The target is translation initiation factor IF-1 1 from Aromatoleum aromaticum. Its binding site combines a largely hydrophobic patch of strands with neighbouring loops and the N-terminal segment.

Target sequence: MAKEELIEMSGMVVEVLPDSRFRVTLDNGHNLVAYSAGKMRKHHIRILCGDKVSLELSPYDLSKGRITFRHLEGRGPLGPQRRRR

Starting antibody Fv: VH: EVQLVQSGAEVKKPGASVKVSCKASGYTFTLSIMHWVRQAPGQGLEWIGGILPIAGETKYRQKFQGRVTMTADTSTSTVYMELSSLRSEDTAVYYCARFEVGSPDGDYPKGMDVWGQGTLVTVSS VL: DVQVTQSPSSLSASVGDRVTITCRSSQSLSSLSLLNSLSWYLHKPGKAPQLLIYEASKRASGVPDRFSGSGSGTDFTLTISSLQPEDFATYYCMQRYNWIHTFGQGTKVEIK

Binder residues are marked HC (heavy chain) or LC (light chain) and numbered sequentially along each chain; unmarked residues are the target's. Initially, CDR-H2 covers the strand patch around Ile7, Met9, His30 and Leu32, both chains surround the loop from Pro59 to Leu62, and the LC reaches Ala2 and Glu4. All structures and outcomes here are a structural model's predictions, plausible but unverified by experiment.

## Variant 1

For HC F29L + L31D + E57F + G102W, predicted binding probably decreases against the starting design, which remains the template.

In CDR-H1, HC Asp31 gains a hydrogen bond to His30, while HC position 29 stays off the target. HC Phe57 adds Glu5 to the existing Ile7 contact, and HC Trp102 in CDR-H3 reaches His30, Asn31, Leu62 and Ser63. However, HC Ile54 loses its Asn28 hydrogen bond and Leu32 packing, and HC His35 its bond to Tyr60. These losses may outweigh the gains.

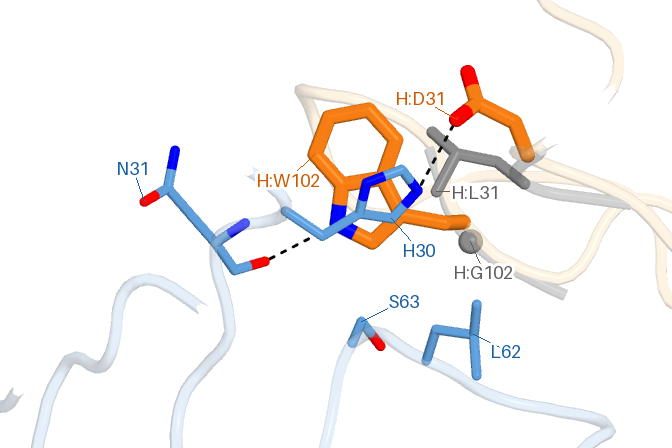
HC G102W + L31D near His30, Asn31, Leu62 and Ser63, with the old binder overlaid on the new pose, old side chains gray, new ones orange and target residues blue. Throughout, dashed lines are the polar contacts of just the one model drawn; the text goes by what most predictions agree on, which may be fewer bonds.

## Variant 2

The prediction for HC L52F + I54L + Y108F + K110L is that it greatly reduces binding. In the template's CDR-H2, HC Leu52 rests on Pro59 and HC Ile54 sits among Leu26, His30, Leu32 and Leu62; the two CDR-H3 positions make little contact. The variant has no reliable placement, so a disturbed CDR-H2 fit is only a plausible explanation.

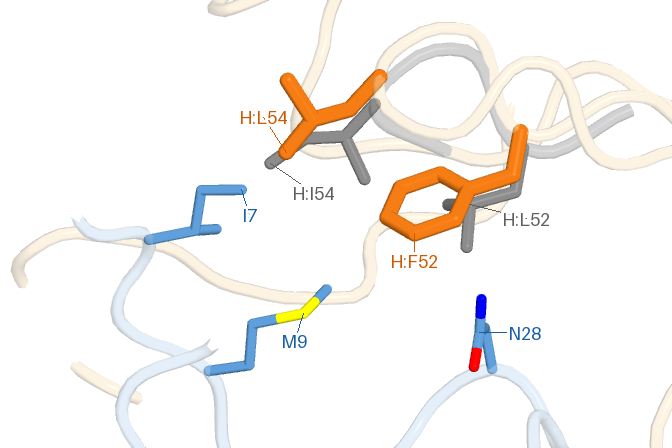
HC I54L + L52F near Ile7, Met9 and Asn28, with the old binder overlaid on the new pose.

## Variant 3

HC I54L + LC S31I is modelled as affinity-lowering, and its binding geometry is uncertain. LC Ser31 has no stable contact in the template, which points toward HC position 54. Leucine is as hydrophobic as isoleucine but branches farther from the backbone, so the strand patch may be sensitive to shape.

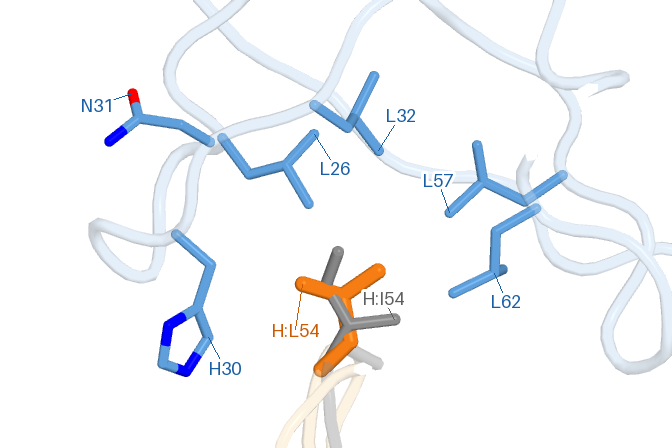
HC I54L among Leu26, His30, Asn31, Leu32, Leu57 and Leu62.

## Variant 4

As far as predicted binding goes, HC I33T + L52F is about neutral, and the template stays. The Fv adopts a different pose: HC position 33 trades Tyr60 packing for a hydrogen bond to Asn28, and HC position 52 moves from Pro59 to Leu26, His30 and Leu62. This says little about how either change would suit the original pose.

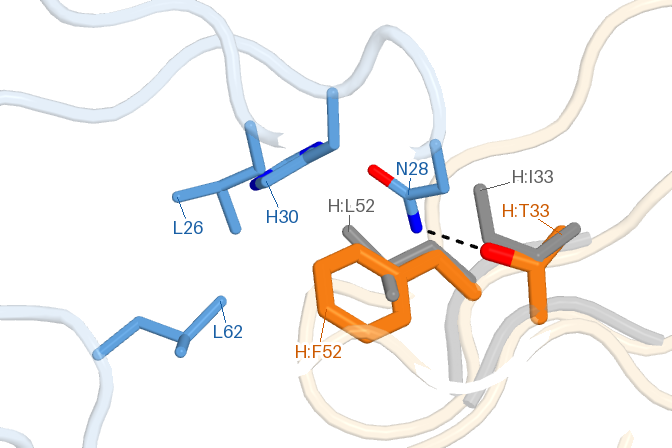
HC L52F + I33T near Leu26, Asn28, His30 and Leu62, with the old binder overlaid on the new pose.

## Variant 5

For HC E57V + LC R96W, computed binding is essentially unchanged, so neither is kept. HC Val57 lies against Ile7 and LC Trp96 against Tyr60, just as the charged originals do, suggesting that these contacts need no charge. Gains elsewhere, including a hydrogen bond from HC Tyr108 to Asp61, come with lost packing on Leu32 and Glu4.

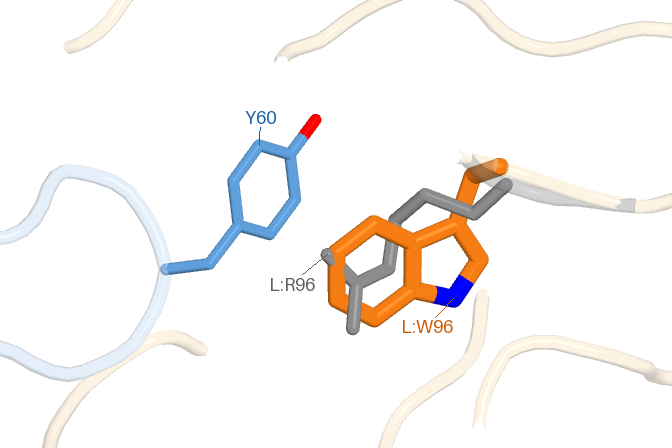
LC R96W beside Tyr60.

## Variant 6

HC L31F + LC N98Y is predicted to reduce binding sharply. In the template, HC Leu31 only grazes Leu62, and LC Asn98 in CDR-L3 meets Glu4. The aromatic rings may be too bulky for these spots, but there is no dependable pose to confirm it.

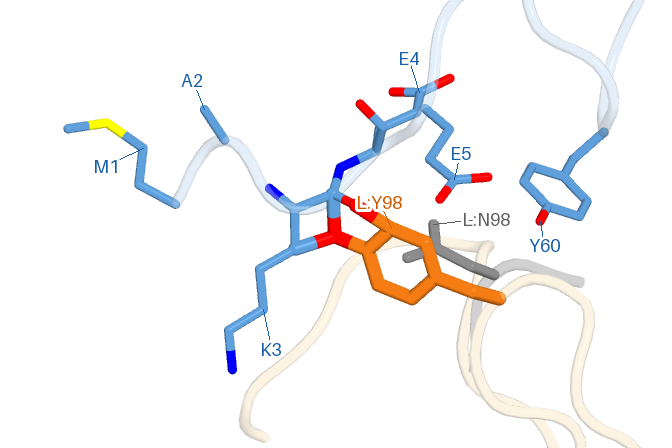
LC N98Y beside Met1 through Glu5 and Tyr60.

## Variant 7

HC I33N + E57F + F99I + LC L35I is modelled as affinity-enhancing and becomes the template.

Where HC Glu57 touches only Ile7, HC Phe57 spreads across Glu5, Ile7 and Pro59. A ring plausibly suits this partly nonpolar surface, and it removes a negative charge near Glu5. The other changes shed contacts: HC positions 33 and 99 leave Tyr60, and LC position 35 leaves Glu4. HC Phe57 is the visible gain, but it is not isolated here and does not secure an improvement in Variant 1.

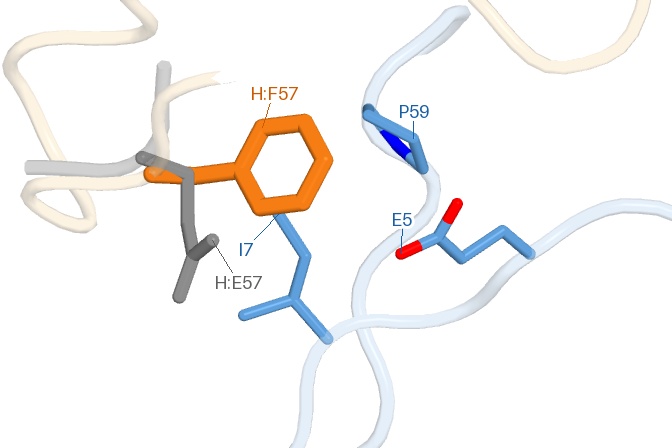
HC E57F beside Glu5, Ile7 and Pro59.

## Variant 8

For expected binding, HC L31D + G56D + G102W + LC W99M is beneficial, and all four changes carry forward.

HC Trp102 covers Leu62 and Ser63, where glycine makes no lasting contact. LC Met99 gives up the tryptophan's hydrogen bond to the Pro59 backbone but retains packing on Pro59 and Tyr60 and its backbone bond to Tyr60. Neither aspartate engages appreciably. Unlike in Variant 1, HC Trp102 arrives without costing HC Ile54 any contacts, which may let the added surface pay off.

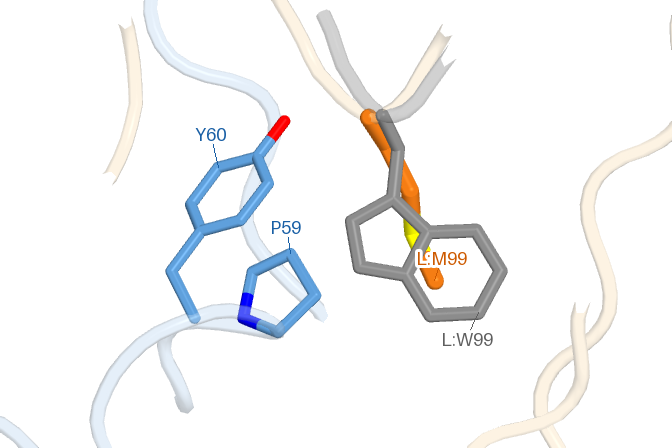
LC W99M beside Pro59 and Tyr60.

## Variant 9

With LC L34S + M99I, predicted binding decreases. LC position 34 in CDR-L1 shifts from Tyr60 to Asp61, and LC position 99 exchanges Pro59 for Glu5. Across the interface, HC Ile54 gains packing on Met9 and Asn28 but loses His30, Leu32 and its Asn28 hydrogen bond. Branched isoleucine may follow the target loop less well than flexible methionine, though the serine could also be responsible.

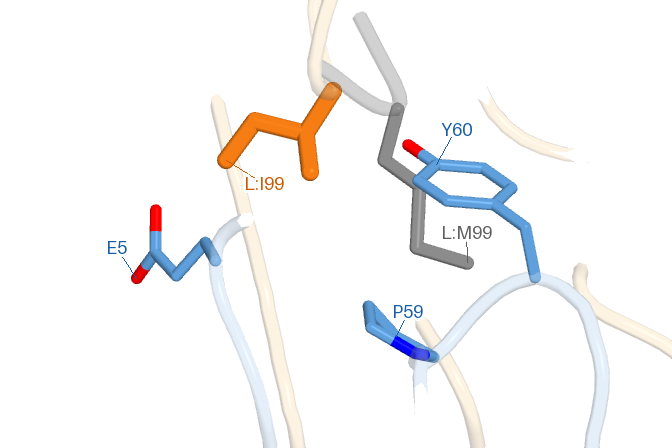
LC M99I beside Glu5, Pro59 and Tyr60.

## Variant 10

The prediction for HC A55W + F57Y is much weaker binding, with no trustworthy pose. The template's small HC Ala55 sits directly against Ile7 and Met9, so tryptophan probably lacks room. The added hydroxyl at HC position 57, also beside Ile7, cannot be judged separately.

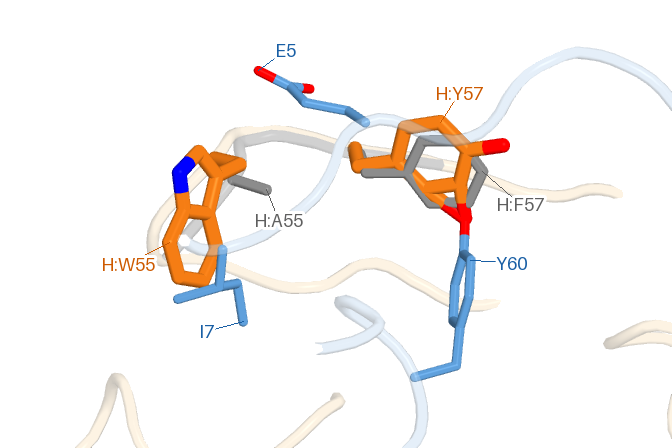
HC A55W + F57Y near Glu5, Ile7 and Tyr60, with the old binder overlaid on the new pose.

## Variant 11

HC F57H + K59Y + V101N + LC R96V is computed to be strongly affinity-lowering. Every change replaces a contacting residue: HC Phe57 on Ile7, HC Lys59 in a salt bridge with Glu5, HC Val101 on Tyr60 and Leu62, and LC Arg96 on Tyr60. The new arrangement is unresolved, but removing a charge pair while making hydrophobic contacts more polar is a likely cost.

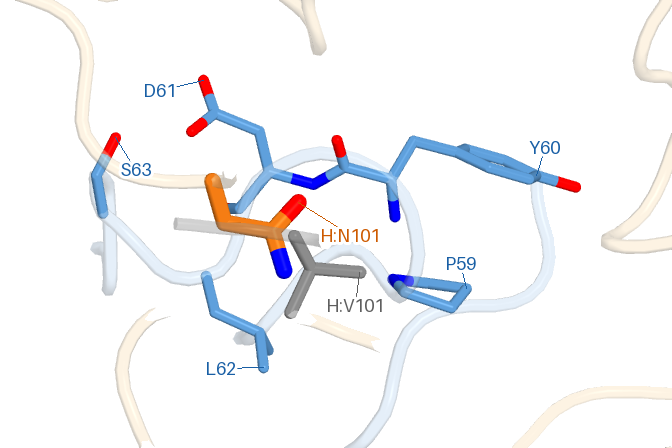
HC V101N beside the loop from Pro59 to Ser63.

## Variant 12

As far as modelled binding goes, HC F29L + D107N is beneficial, and it becomes the template. Neither position, in CDR-H1 and CDR-H3 respectively, holds a contact with the target before or after, so contacts do not explain the gain. An indirect effect on loop shape or charge is possible.

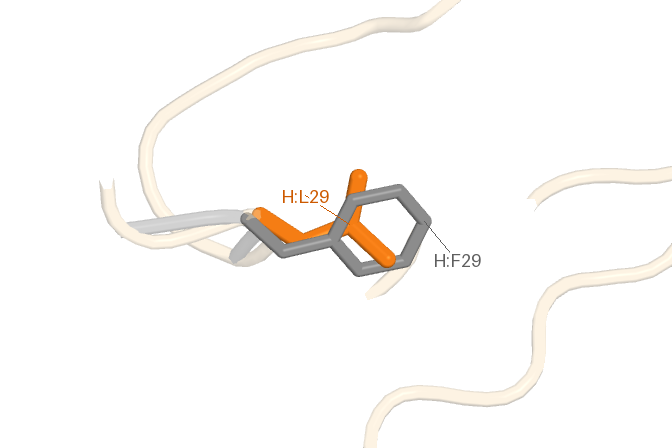
HC F29L, with no target residue near enough to draw.

## Variant 13

For HC V101G + W102G + K110V + LC L34S, computed binding decreases. HC Gly101 preserves the backbone hydrogen bond with Leu62, but the glycines remove the side-chain packing these positions made on Tyr60, Leu62 and Ser63. The Glu5 salt bridge and the HC Tyr108 bond to Asp61 also disappear, while LC position 34 stays out of contact. New Tyr60 packing by HC Val110 and HC Ile99 apparently cannot compensate for a barer, probably more flexible CDR-H3.

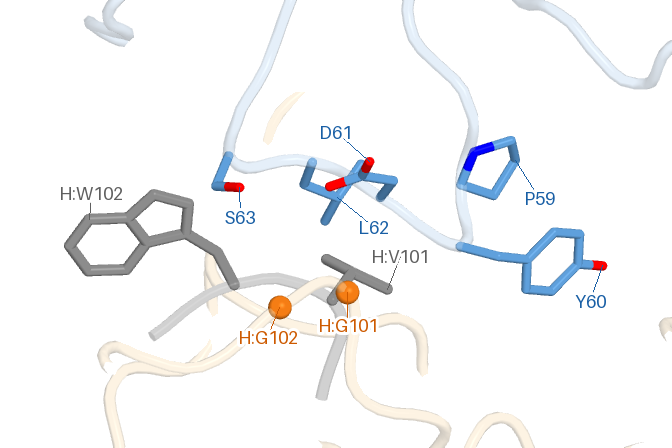
HC V101G + W102G beside the loop from Pro59 to Ser63.

## Variant 14

HC D56L + K110I + LC I35Y + M99I is predicted to reduce binding greatly. LC Tyr35 newly reaches Glu4 and Tyr60, whereas both HC positions lose their marginal contacts. As in Variant 9, LC Ile99 leaves Pro59 and HC Ile54 leaves Leu32. HC Thr30 also loses His30, and HC Tyr108 its bond to Asp61. The added contacts may come at the expense of the overall fit.

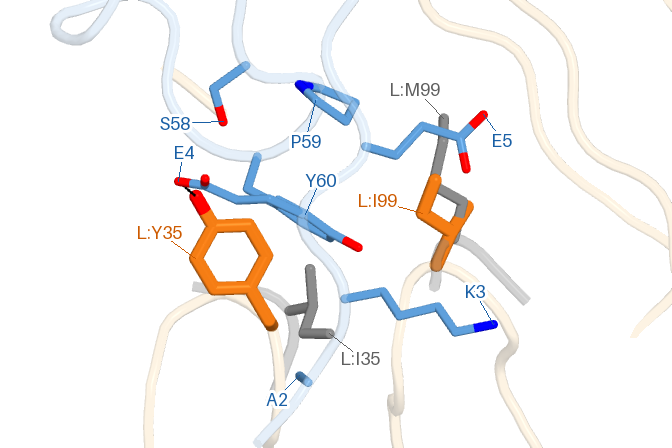
LC M99I + I35Y near Ala2 through Glu5 and Ser58 through Tyr60.

## Variant 15

HC N33D + F57E + LC S30P + M99Q is modelled as strongly affinity-lowering, without a well-defined complex. In the template, HC Asn33 hydrogen-bonds to the Pro59 backbone, a bond that charged aspartate cannot donate. Polar replacements may also weaken packing by HC Phe57 on Ile7 and LC Met99 on Glu5 and Pro59. LC Ser30 makes no stable contact, though proline could reshape its loop.

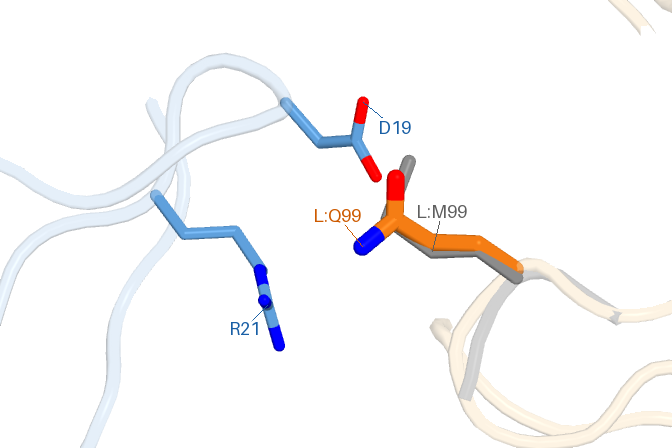
LC M99Q near Asp19 and Arg21, with the old binder overlaid on the new pose.

## Variant 16

For expected binding, HC I54F + W102G is highly detrimental. HC Phe54 keeps the isoleucine's contacts and adds Leu26, Asn31 and Leu57, while HC Gly102 loses Ser63 and only brushes Leu62. HC Thr30 and HC Thr74 both leave His30, and HC Tyr108 loses its Asp61 bond. The larger ring may wedge its neighbours away, although its effect cannot be separated from the loss of tryptophan.

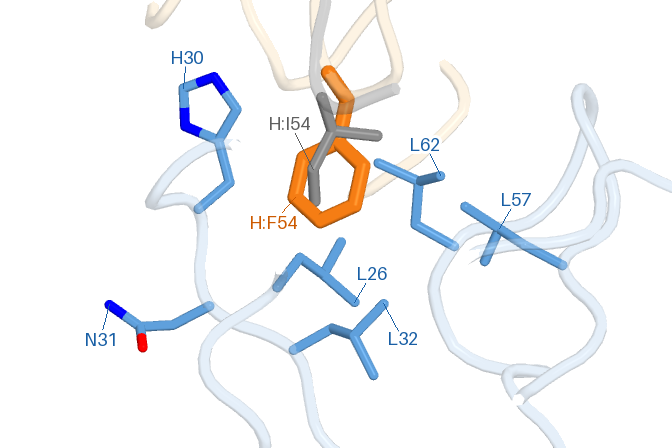
HC I54F among Leu26, His30, Asn31, Leu32, Leu57 and Leu62.

## Variant 17

With HC N33M + L52H + V101F + LC I35V, predicted binding drops steeply and no convincing pose emerges. Methionine cannot reproduce the HC Asn33 hydrogen bond to Pro59, and phenylalanine may overfill the space HC Val101 occupies against Tyr60 and Leu62. HC Leu52 and LC Ile35 have little direct contact to lose.

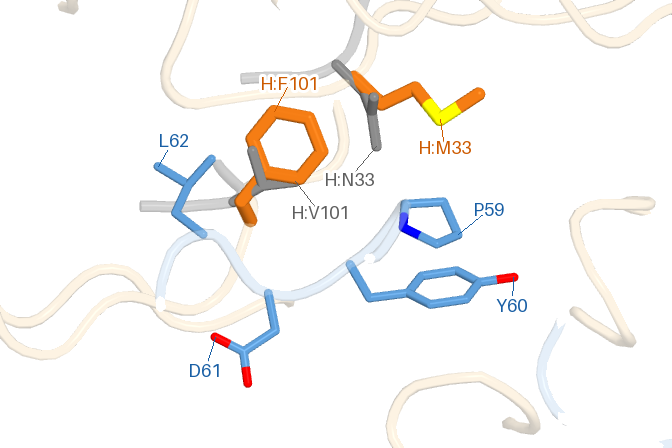
HC V101F + N33M beside Pro59, Tyr60, Asp61 and Leu62.

## Variant 18

The prediction for HC L52F + F57L + LC Y97W + N98D is a large reduction in binding. In the template, HC Phe57 meets Ile7 and LC Tyr97 meets Ala2, while HC Leu52 and LC Asn98 make only glancing contacts. Added bulk, or an aspartate near Glu5, could be unfavourable, but the placement is too uncertain to tell.

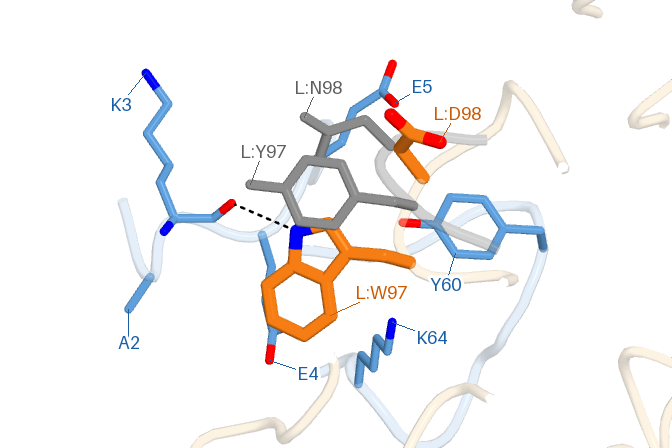
LC Y97W + N98D near Ala2 through Glu5, Tyr60 and Lys64, with the old binder overlaid on the new pose.

## The resulting design

The best design in the series is Variant 12, predicted to bind far better than the start, with moderate confidence in its interface. It carries HC F29L + L31D + I33N + G56D + E57F + F99I + G102W + D107N and LC L35I + W99M.

Final sequence: VH: EVQLVQSGAEVKKPGASVKVSCKASGYTLTDSNMHWVRQAPGQGLEWIGGILPIADFTKYRQKFQGRVTMTADTSTSTVYMELSSLRSEDTAVYYCARIEVWSPDGNYPKGMDVWGQGTLVTVSS VL: DVQVTQSPSSLSASVGDRVTITCRSSQSLSSLSLINSLSWYLHKPGKAPQLLIYEASKRASGVPDRFSGSGSGTDFTLTISSLQPEDFATYYCMQRYNMIHTFGQGTKVEIK

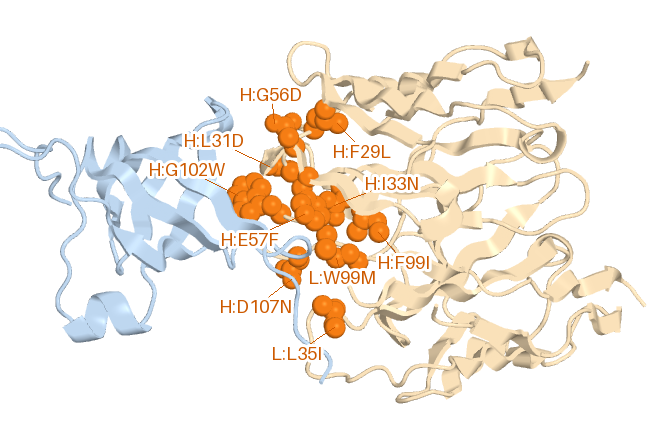
The whole final complex, with the target pale blue, the binder pale orange and side chains that differ from the start as orange spheres.

## What the target wants

Every variant combines changes, so preferences at single positions are inferences. On the strand patch, the predictions favour isoleucine at HC 54 against His30, Leu32 and Leu62, a small residue at HC 55 against Met9, and phenylalanine at HC 57 over Ile7. HC Lys59 supplies a positive partner for Glu5, while HC Thr30 and framework HC Thr74 support His30.

Around the loop from Pro59 to Ser63, they favour compact hydrophobic valine at HC 101, a broad aromatic at HC 102 and flexible methionine at LC 99. HC Asn33 and HC Tyr108 provide hydrogen bonds to Pro59 and Asp61. LC Arg96 covers Tyr60, where tryptophan also appears tolerated, and LC Tyr97 reaches Ala2.

The predictions argue against reshaping HC 54, enlarging HC 55 or HC 101, stripping HC 101 and 102 to glycine, removing the Glu5 salt bridge, or placing isoleucine at LC 99. They favour added contacts most when the existing fit on both the strands and the loop is preserved.